# Exploring a minibinder's interface with PhnG

The starting design is a helical minibinder of 66 residues that lies across strands and helices of PhnG, a subunit of alpha-D-ribose 1-methylphosphonate 5-triphosphate synthase from Burkholderiales. All structures and binding outcomes here are predicted rather than measured.

Target sequence: MTFPHSPPPTPPARARWLAVLAHAPRDLLKRHVESLPSLHFEVLRAPEIGLAMLRGRIGNKGDRFNVGEATITRCVVRHRDGETASIGIGYVLGRDPERVDWIARLDALLQHPRWHDALQADVIAPLAAESARLRASEQRETATSRVHFFNLQPEASS

Starting design: SKKEKYILLARASLKEAKEDPKEFYFPYAMILIVAGGMDELIDDPEDKKELKEILKEMEEIYEKNN

This is the structural model for those sequences.
Amino acid sequence: MTFPHSPPPTPPARARWLAVLAHAPRDLLKRHVESLPSLHFEVLRAPEIGLAMLRGRIGNKGDRFNVGEATITRCVVRHRDGETASIGIGYVLGRDPERVDWIARLDALLQHPRWHDALQADVIAPLAAESARLRASEQRETATSRVHFFNLQPEASS
Amino acid sequence: SKKEKYILLARASLKEAKEDPKEFYFPYAMILIVAGGMDELIDDPEDKKELKEILKEMEEIYEKNN
Repeated sequence: MTFPHSPPPTPPARARWLAVLAHAPRDLLKRHVESLPSLHFEVLRAPEIGLAMLRGRIGNKGDRFNVGEATITRCVVRHRDGETASIGIGYVLGRDPERVDWIARLDALLQHPRWHDALQADVIAPLAAESARLRASEQRETATSRVHFFNLQPEASS
Repeated sequence: SKKEKYILLARASLKEAKEDPKEFYFPYAMILIVAGGMDELIDDPEDKKELKEILKEMEEIYEKNN
């Protein structure tokens, strides 16, 4: 099993781990990164903070106005293992050079057949579970008001 | 708010990919991040629908330029 240059494990799978990494609790993400083996990465684009121009449409197609600017941070690395190479990309909203460095490295390895299964199980799944736990805790606080409303509904509407 | 910025950023990323396919990595990664976190990042159902369309268009651009 070989991933050529920019392999698609399916776009949904990669979308999932990029989103998990972008929003993972920082301390947990850092701990997982620190437990990775020492591997060499070629830095193609060092972490860089910049601005993205946000545009909307007004009127007909193609008309654009600058709606605003967003601070973004981006990074690109490459990992090579023999004939297999993977390009990893870190990209987040806001100023976070360390996180994009971590994400880019993990993204490159997640696309590599040697590391994919282990990183999905040992890094992505635990981070996703913690993020889901935190979201559930926040929703219980918000849903206290909603639960009072829903408790008036019959079970059959489930 | 941050949530409003994500749909705008996805739109901007699609435009960047159409205008400069050689710089495909960053626009694609941003659209993937927003799509993969749709339930966390996007509240408006119409924005979620648009995001799915944005991802579909980006995948077409990817296929055409590879």

The binder's first helix rests on target strand residues Leu54 and Leu93, and its loop residue Glu23 pairs with target Arg45. Its second helix stretches from Ile89 and Tyr91 on the target's strands to Leu18, His23 and Arg135 on the target's helices.

Mutations always refer to the binder. Each variant is made from, and compared with, the incumbent: the best design so far.

## Variant 1

Problem: Loop residue Glu23 pairs with target Arg45. In helix 2, Tyr28 grazes target Pro11 and Arg14, while Leu32 sits against target Arg14, Ala15 and Leu18. What do E23L, Y28W and L32E do?

Solution: The variant ranks far lower, with no reliable placement on the target. Removing a salt bridge and putting charge against nonpolar side chains could both contribute.

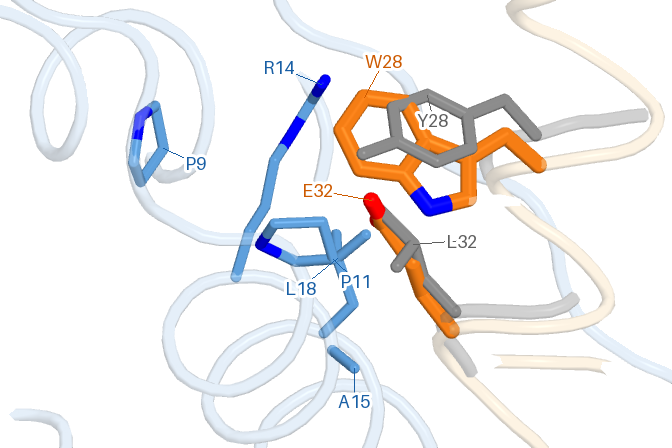
L32E and Y28W near target Pro11, Arg14, Ala15 and Leu18, with old side chains gray, new ones orange and target residues blue. The close-ups each come from a single predicted structure, whose polar contacts are dashed; the discussion ignores those that don't recur across predictions.

## Variant 2

Problem: In helix 2, Met30 contacts target Tyr91, Ile33 contacts target Leu18 and Tyr91, and Gly37 skims target Ala19. How do M30Y, I33T and G37A fare?

Solution: Predicted binding is stronger, and this becomes the incumbent. Tyr30 keeps target Tyr91, Thr33 keeps only target Leu18, and Ala37 brushes target Arg16 and Ala19. Binder Leu8 gains a backbone hydrogen bond to target Arg55, and binder Arg11 meets target Arg55 and Arg57, though Lys5 and Tyr25 of the binder lose some packing. The helices may seat better, but no single mutation can be credited.

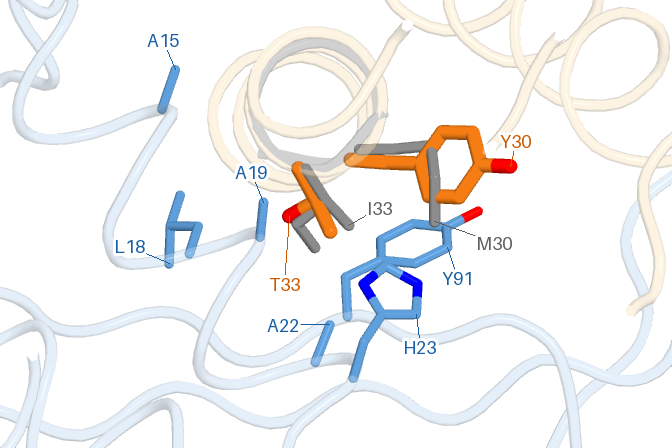
I33T and M30Y with target Leu18, Ala19 and Tyr91.

## Variant 3

Problem: The backbone of Gly36, in helix 2, hydrogen-bonds to target Arg16. What follows from G36D?

Solution: The calculation strongly disfavors it and yields no dependable complex. The helix probably approaches too closely here to accommodate aspartate's side chain.

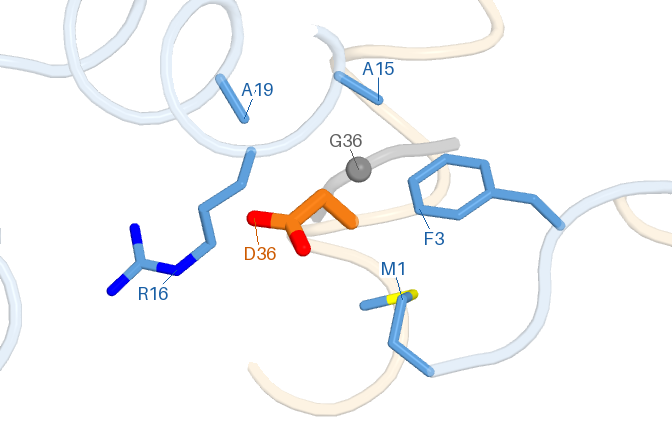
G36D beside target Ala15, Arg16 and Ala19.

## Variant 4

Problem: Arg11 in helix 1 lies against target Arg55, Arg57 and Arg64, hydrogen-bonding to the backbone of the first. Binder Glu23 pairs with target Arg45, and Tyr25 in helix 2 covers target Val76 and Ile89. How do R11K, E23D and Y25D rank?

Solution: They rank lower. Binder Lys11 and Asp23 make no lasting contact, Asp25 retains target Ile89, and helix 1 loses its hydrogen bonds to target Arg55. Preserving charge need not preserve geometry: aspartate may be too short to reach target Arg45.

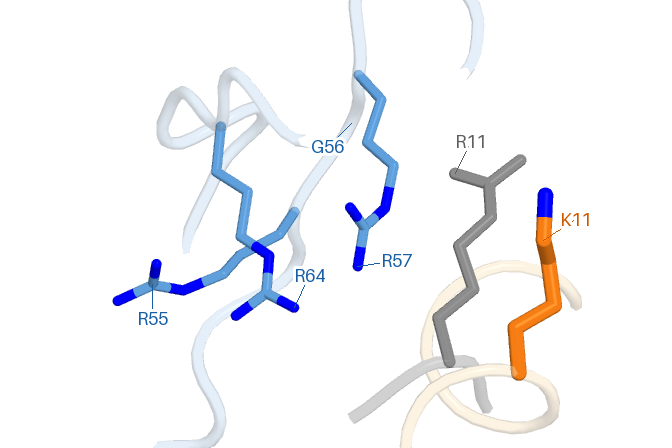
R11K with target Arg55, Gly56, Arg57 and Arg64.

## Variant 5

Problem: Lys15 in helix 1 adjoins the like-charged target Arg55, binder Glu23 pairs with target Arg45, and binder Leu32 contacts target Arg14, Ala15 and Leu18. What happens with K15R, E23M and L32H?

Solution: Predicted binding is much weaker, and the binder's position becomes uncertain. As in variant 1, the loop's acid is removed and the leucine turns polar, suggesting that at least one of them matters.

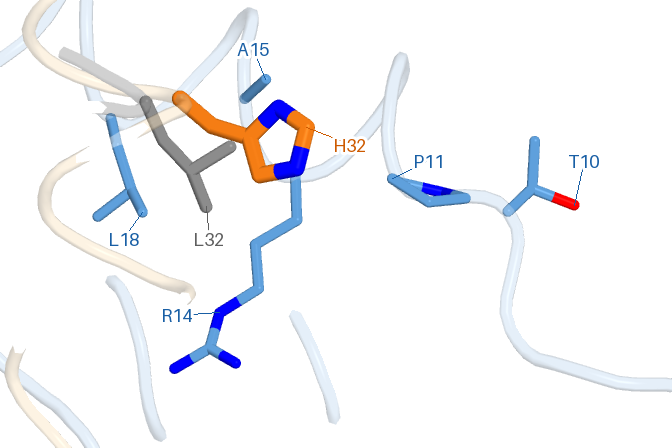
L32H among target Pro11, Arg14, Ala15 and Leu18.

## Variant 6

Problem: Salt bridges link Glu16 in helix 1 to target Arg74, Glu40 in helix 2 to target Arg135, and Glu50 in helix 3 to target Arg57 and Arg64. What is the effect of E16F, E40R and E50D?

Solution: The set is predicted to be highly deleterious, and no convincing arrangement emerges. Removing, reversing and shortening these acids together probably spoils the match to an arginine-rich surface.

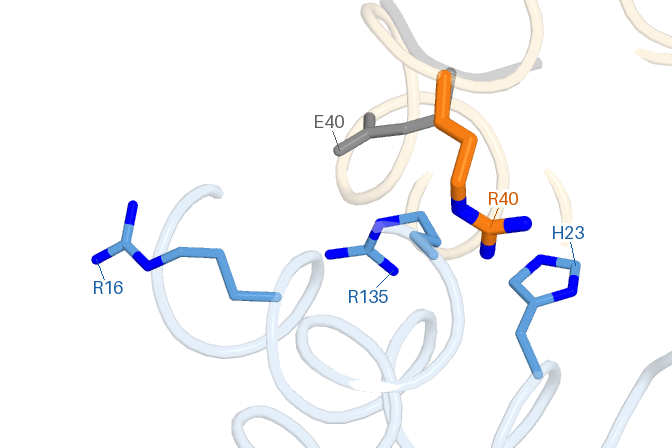
E40R near target Arg16, His23 and Arg135.

## Variant 7

Problem: Phe24 in helix 2 has no consistent target partner. Does F24A change the ranking?

Solution: It ranks higher and is carried forward as the incumbent. Ala24 also lacks a partner. Binder Lys5 regains target Leu54, while binder Ala12 loses packing against target Arg55. These contacts do not readily explain the gain.

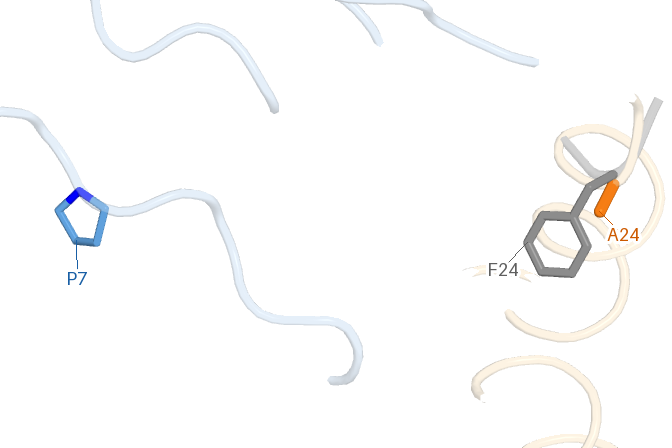
F24A shown with target Pro7.

## Variant 8

Problem: Lys5 in helix 1 touches target Leu54, while binder Tyr25 and Tyr30 touch target Ile89 and Tyr91, respectively. What comes of K5Q, Y25D and Y30F?

Solution: The combination is predicted to be neutral, so the incumbent stays. Each replacement keeps its partner, although binder Glu50 loses its bridge to target Arg57. The hydroxyl of binder Tyr30 appears dispensable in this setting.

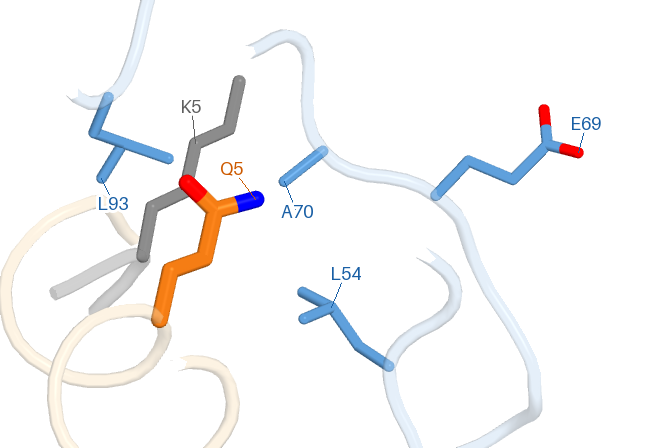
K5Q near target Leu54, Glu69, Ala70 and Leu93.

## Variant 9

Problem: Leu9 in helix 1 nestles against target Leu54 and Ile72. How does L9F compare?

Solution: Predicted binding is weaker. The ring additionally reaches target Ala52, Tyr91 and Leu93, but binder Lys5 loses target Leu54 and binder Glu50 loses target Arg57. Its different shape may improve local coverage while disturbing the wider fit.

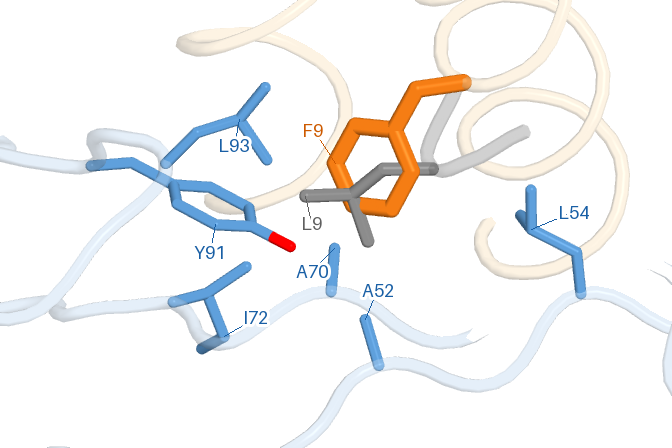
L9F among target Ala52, Leu54, Ile72, Tyr91 and Leu93.

## Variant 10

Problem: At the same site, beside target Leu54 and Ile72, what does L9I do?

Solution: The calculation disfavors it. Ile9 keeps target Leu54 but trades target Ile72 for Ala70 and Leu93, and binder Leu8, Phe26 and Glu50 lose contacts. Since isoleucine matches leucine in size, both results suggest that shape matters here.

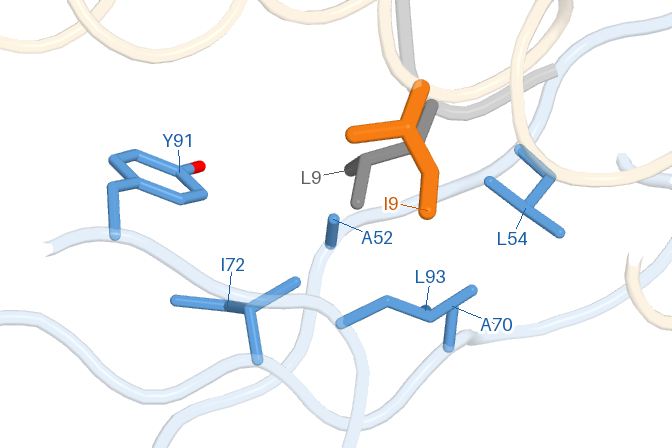
L9I among target Leu54, Ala70, Ile72 and Leu93.

## Variant 11

Problem: Ala37 in helix 2 just reaches target Ala19. Where does A37T rank?

Solution: It ranks lower, although threonine now presses against target Ala19 and His23. Its branched side chain may crowd the site or suit the helix less well than alanine.

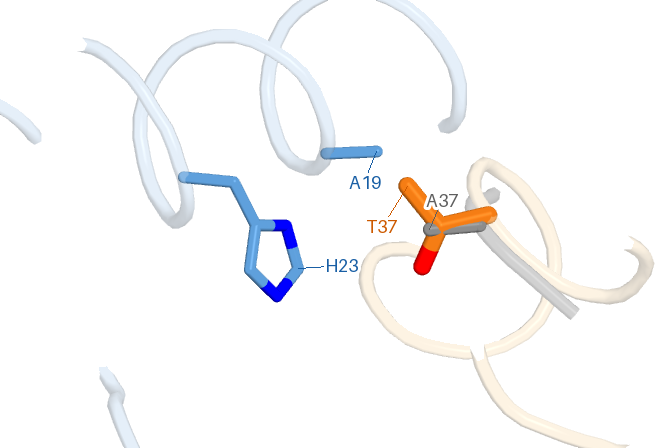
A37T beside target Ala19 and His23.

## Variant 12

Problem: Lys15 in helix 1 rests against target Arg55, another positive residue. What does K15Q bring?

Solution: Predicted binding is essentially unchanged, and the mutation is not kept. Glutamine makes no persistent contact, so relief of repulsion may offset lost packing.

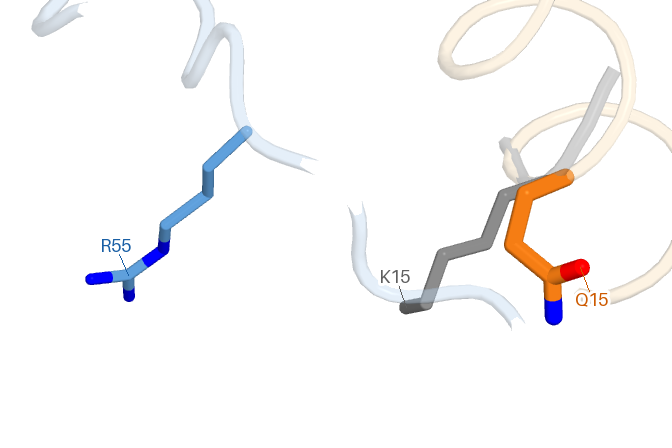
K15Q shown with target Arg55.

## Variant 13

Problem: Binder Arg11 now only skims target Arg55, Gly56 and Arg57. In helix 2, Phe26 sits among target Arg45, Arg74, Val76, Ile89 and Tyr91, and Thr33 touches target Leu18. How do R11Y, F26D and T33Y fare?

Solution: They are heavily disfavored by the calculation, which finds no trustworthy binding mode. Exchanging a well-packed ring for a small acid is a likely cause, though either tyrosine could contribute.

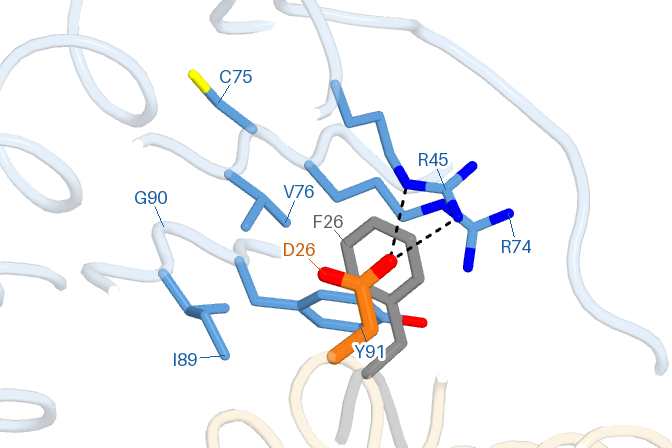
F26D among target Arg45, Arg74, Val76, Ile89 and Tyr91.

## Variant 14

Problem: In helix 1, Leu8 contacts target Leu54 and Val67, and Ala12 grazes target Met53 and Arg55. Binder Ala37 brushes target Ala19. What results from L8M, A12I and A37V?

Solution: The variant ranks far lower. Met8 and Ile12 contact target Leu54, and Val37 meets target Ala19 and His23. Binder Glu16 and Glu50 lose their salt bridges, and binder Phe26 leaves target Tyr91. Enlarging both alanines may wedge the surfaces apart.

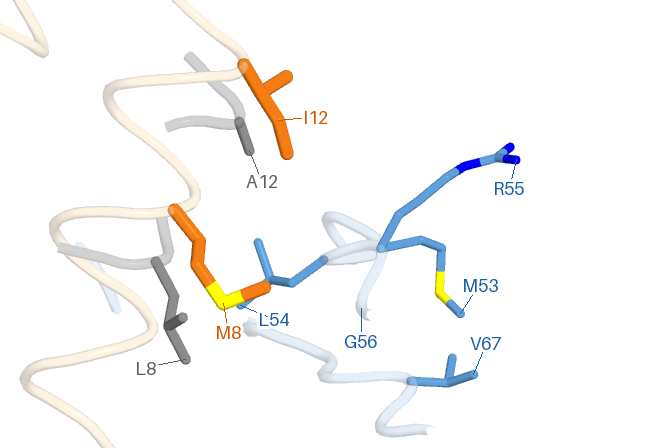
L8M and A12I with target Met53, Leu54, Arg55 and Val67.

## Variant 15

Problem: Leu14 in helix 1 has no regular partner, binder Tyr25 contacts target Ile89, and binder Ala37 lightly meets target Ala19. What about L14F, Y25D and A37R?

Solution: Together they are predicted to be deleterious. Phe14 remains unengaged, Asp25 keeps target Ile89, and Arg37 lies against target Ala19 and His23, near the target's positive Arg135. Helix 1 gains contacts, but binder Glu23 loses its salt bridge. Repulsion may contribute, although every residue larger than alanine tried at binder position 37 accompanies a decline, suggesting limited room.

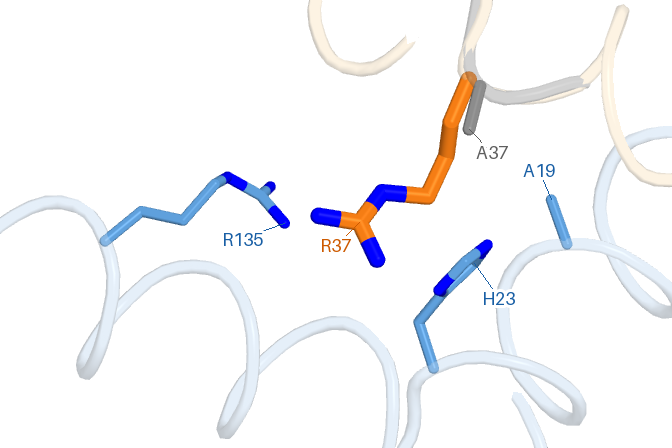
A37R near target Ala19, His23 and Arg135.

## Variant 16

Problem: Along helix 1, Leu8 contacts target Leu54 and Val67, Arg11 skims target Arg55 through Arg57, and Ser13 grazes target Tyr91. How do L8F, R11V and S13E compare?

Solution: They rank about level with the incumbent, which remains. Phe8 adds target Arg55 and Gly56, including a backbone hydrogen bond to the arginine. Val11 meets target Arg55 and Arg64, and Glu13 hydrogen-bonds to target Tyr91. Losing the bridge from binder Glu16 to target Arg74 may cancel these gains.

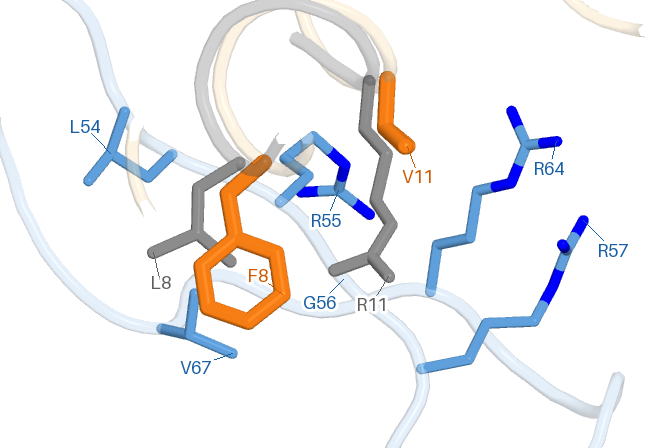
L8F and R11V with target Leu54, Arg55, Gly56, Arg64 and Val67.

## Variant 17

Problem: Binder Glu16 pairs with target Arg74. In helix 2, Ala24 lacks a partner and Tyr30 leans on target Tyr91. What do E16S, A24K and Y30G produce?

Solution: Predicted binding is far weaker, and the binder shifts. Ser16 and Gly30 scarcely reach target Tyr91, while Lys24 meets target Met1. Glycine removes the ring and may loosen the helix, but its effect cannot be separated from the lost salt bridge or the added lysine.

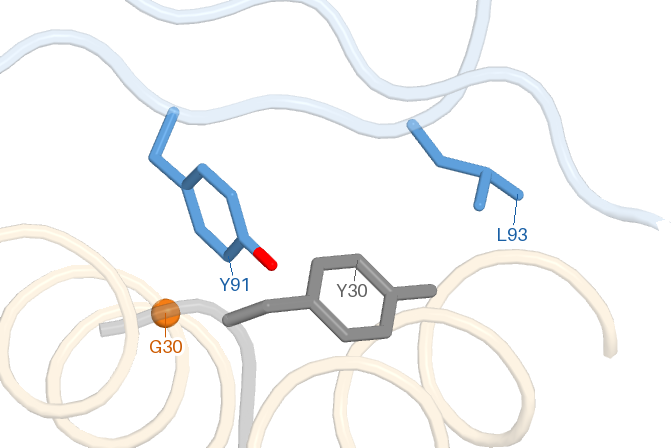
Y30G beside target Tyr91 and Leu93.

## Variant 18

Problem: Binder Leu8 covers target Leu54 and Val67, binder Lys15 adjoins target Arg55, and binder Leu32 contacts target Arg14, Ala15 and Leu18. What follows from L8A, K15A and L32G?

Solution: This variant ranks much lower and cannot be docked with confidence. Since K15Q is neutral, stripping hydrophobic side chains from both helices is the likelier explanation.

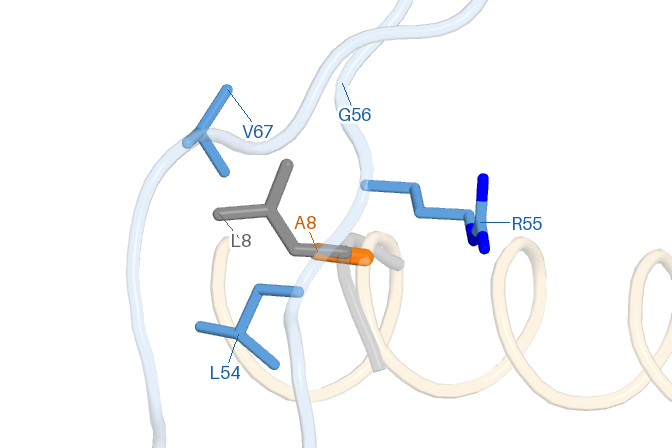
L8A near target Leu54, Arg55, Gly56 and Val67.

## Variant 19

Problem: Tyr28 in helix 2 makes glancing contact with target Pro11 and Arg14. What is the effect of Y28N?

Solution: It is predicted to be neutral and is not adopted. Asn28 still brushes target Arg14, while binder Lys5 loses target Leu54. The peripheral ring probably contributes little.

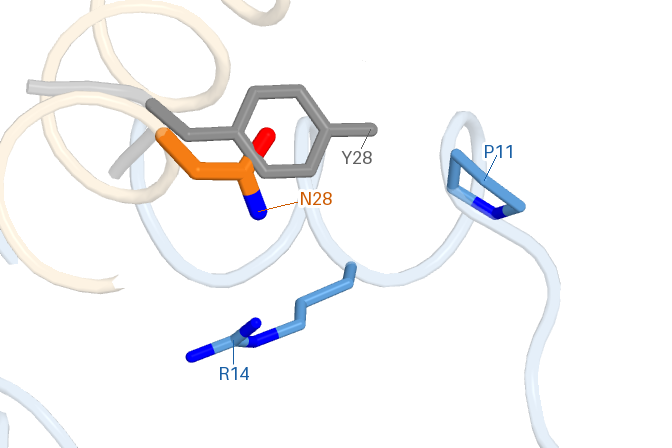
Y28N near target Pro11 and Arg14.

## The resulting design

The best design is variant 7, carrying F24A, M30Y, I33T and G37A. It ranks far higher than the start, and its interface is predicted with confidence.

Final sequence: SKKEKYILLARASLKEAKEDPKEAYFPYAYILTVAGAMDELIDDPEDKKELKEILKEMEEIYEKNN

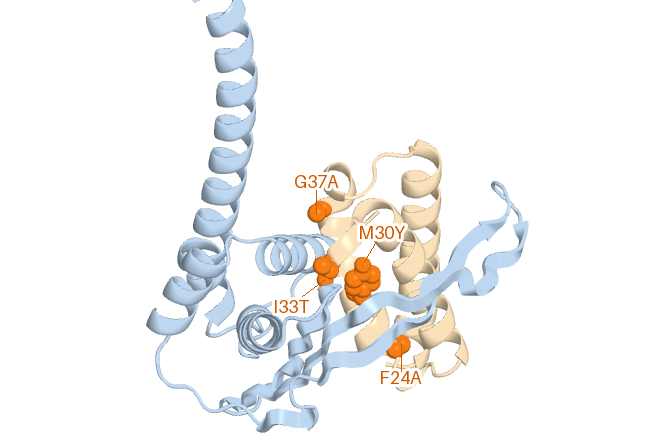
The whole final complex, with the target pale blue, the binder pale orange and side chains that differ from the start as orange spheres.

## What PhnG wants from a binder

The predictions favor well-fitted hydrophobic side chains on the first two helices. Binder Leu8 and Leu9 cover target Leu54, with leucine preferred over phenylalanine or isoleucine at position 9. Binder Phe26 occupies the patch around target Val76 and Ile89, an aromatic residue at binder position 30 meets target Tyr91, and binder Leu32 and Thr33 cover target Leu18. Apart from position 9, the evidence for these choices comes from combined mutations.

The calculations also favor glutamates facing the target's arginines: binder Glu16, Glu23, Glu40 and Glu50 pair with target Arg74, Arg45, Arg135 and Arg57, respectively. The first or last of these bridges can lapse in a neutral variant, but every variant that replaces one of the glutamates ranks lower, always alongside other mutations.

Small residues are favored at binder Gly36 and Ala37, close to the target's helix, and alanine outranks phenylalanine at binder position 24. Binder positions 15 and 28 tolerate neutral polar replacements. The predictions argue against enlarging positions 36 and 37, making the central hydrophobic residues polar or tiny, and adding local contacts at the expense of the overall fit.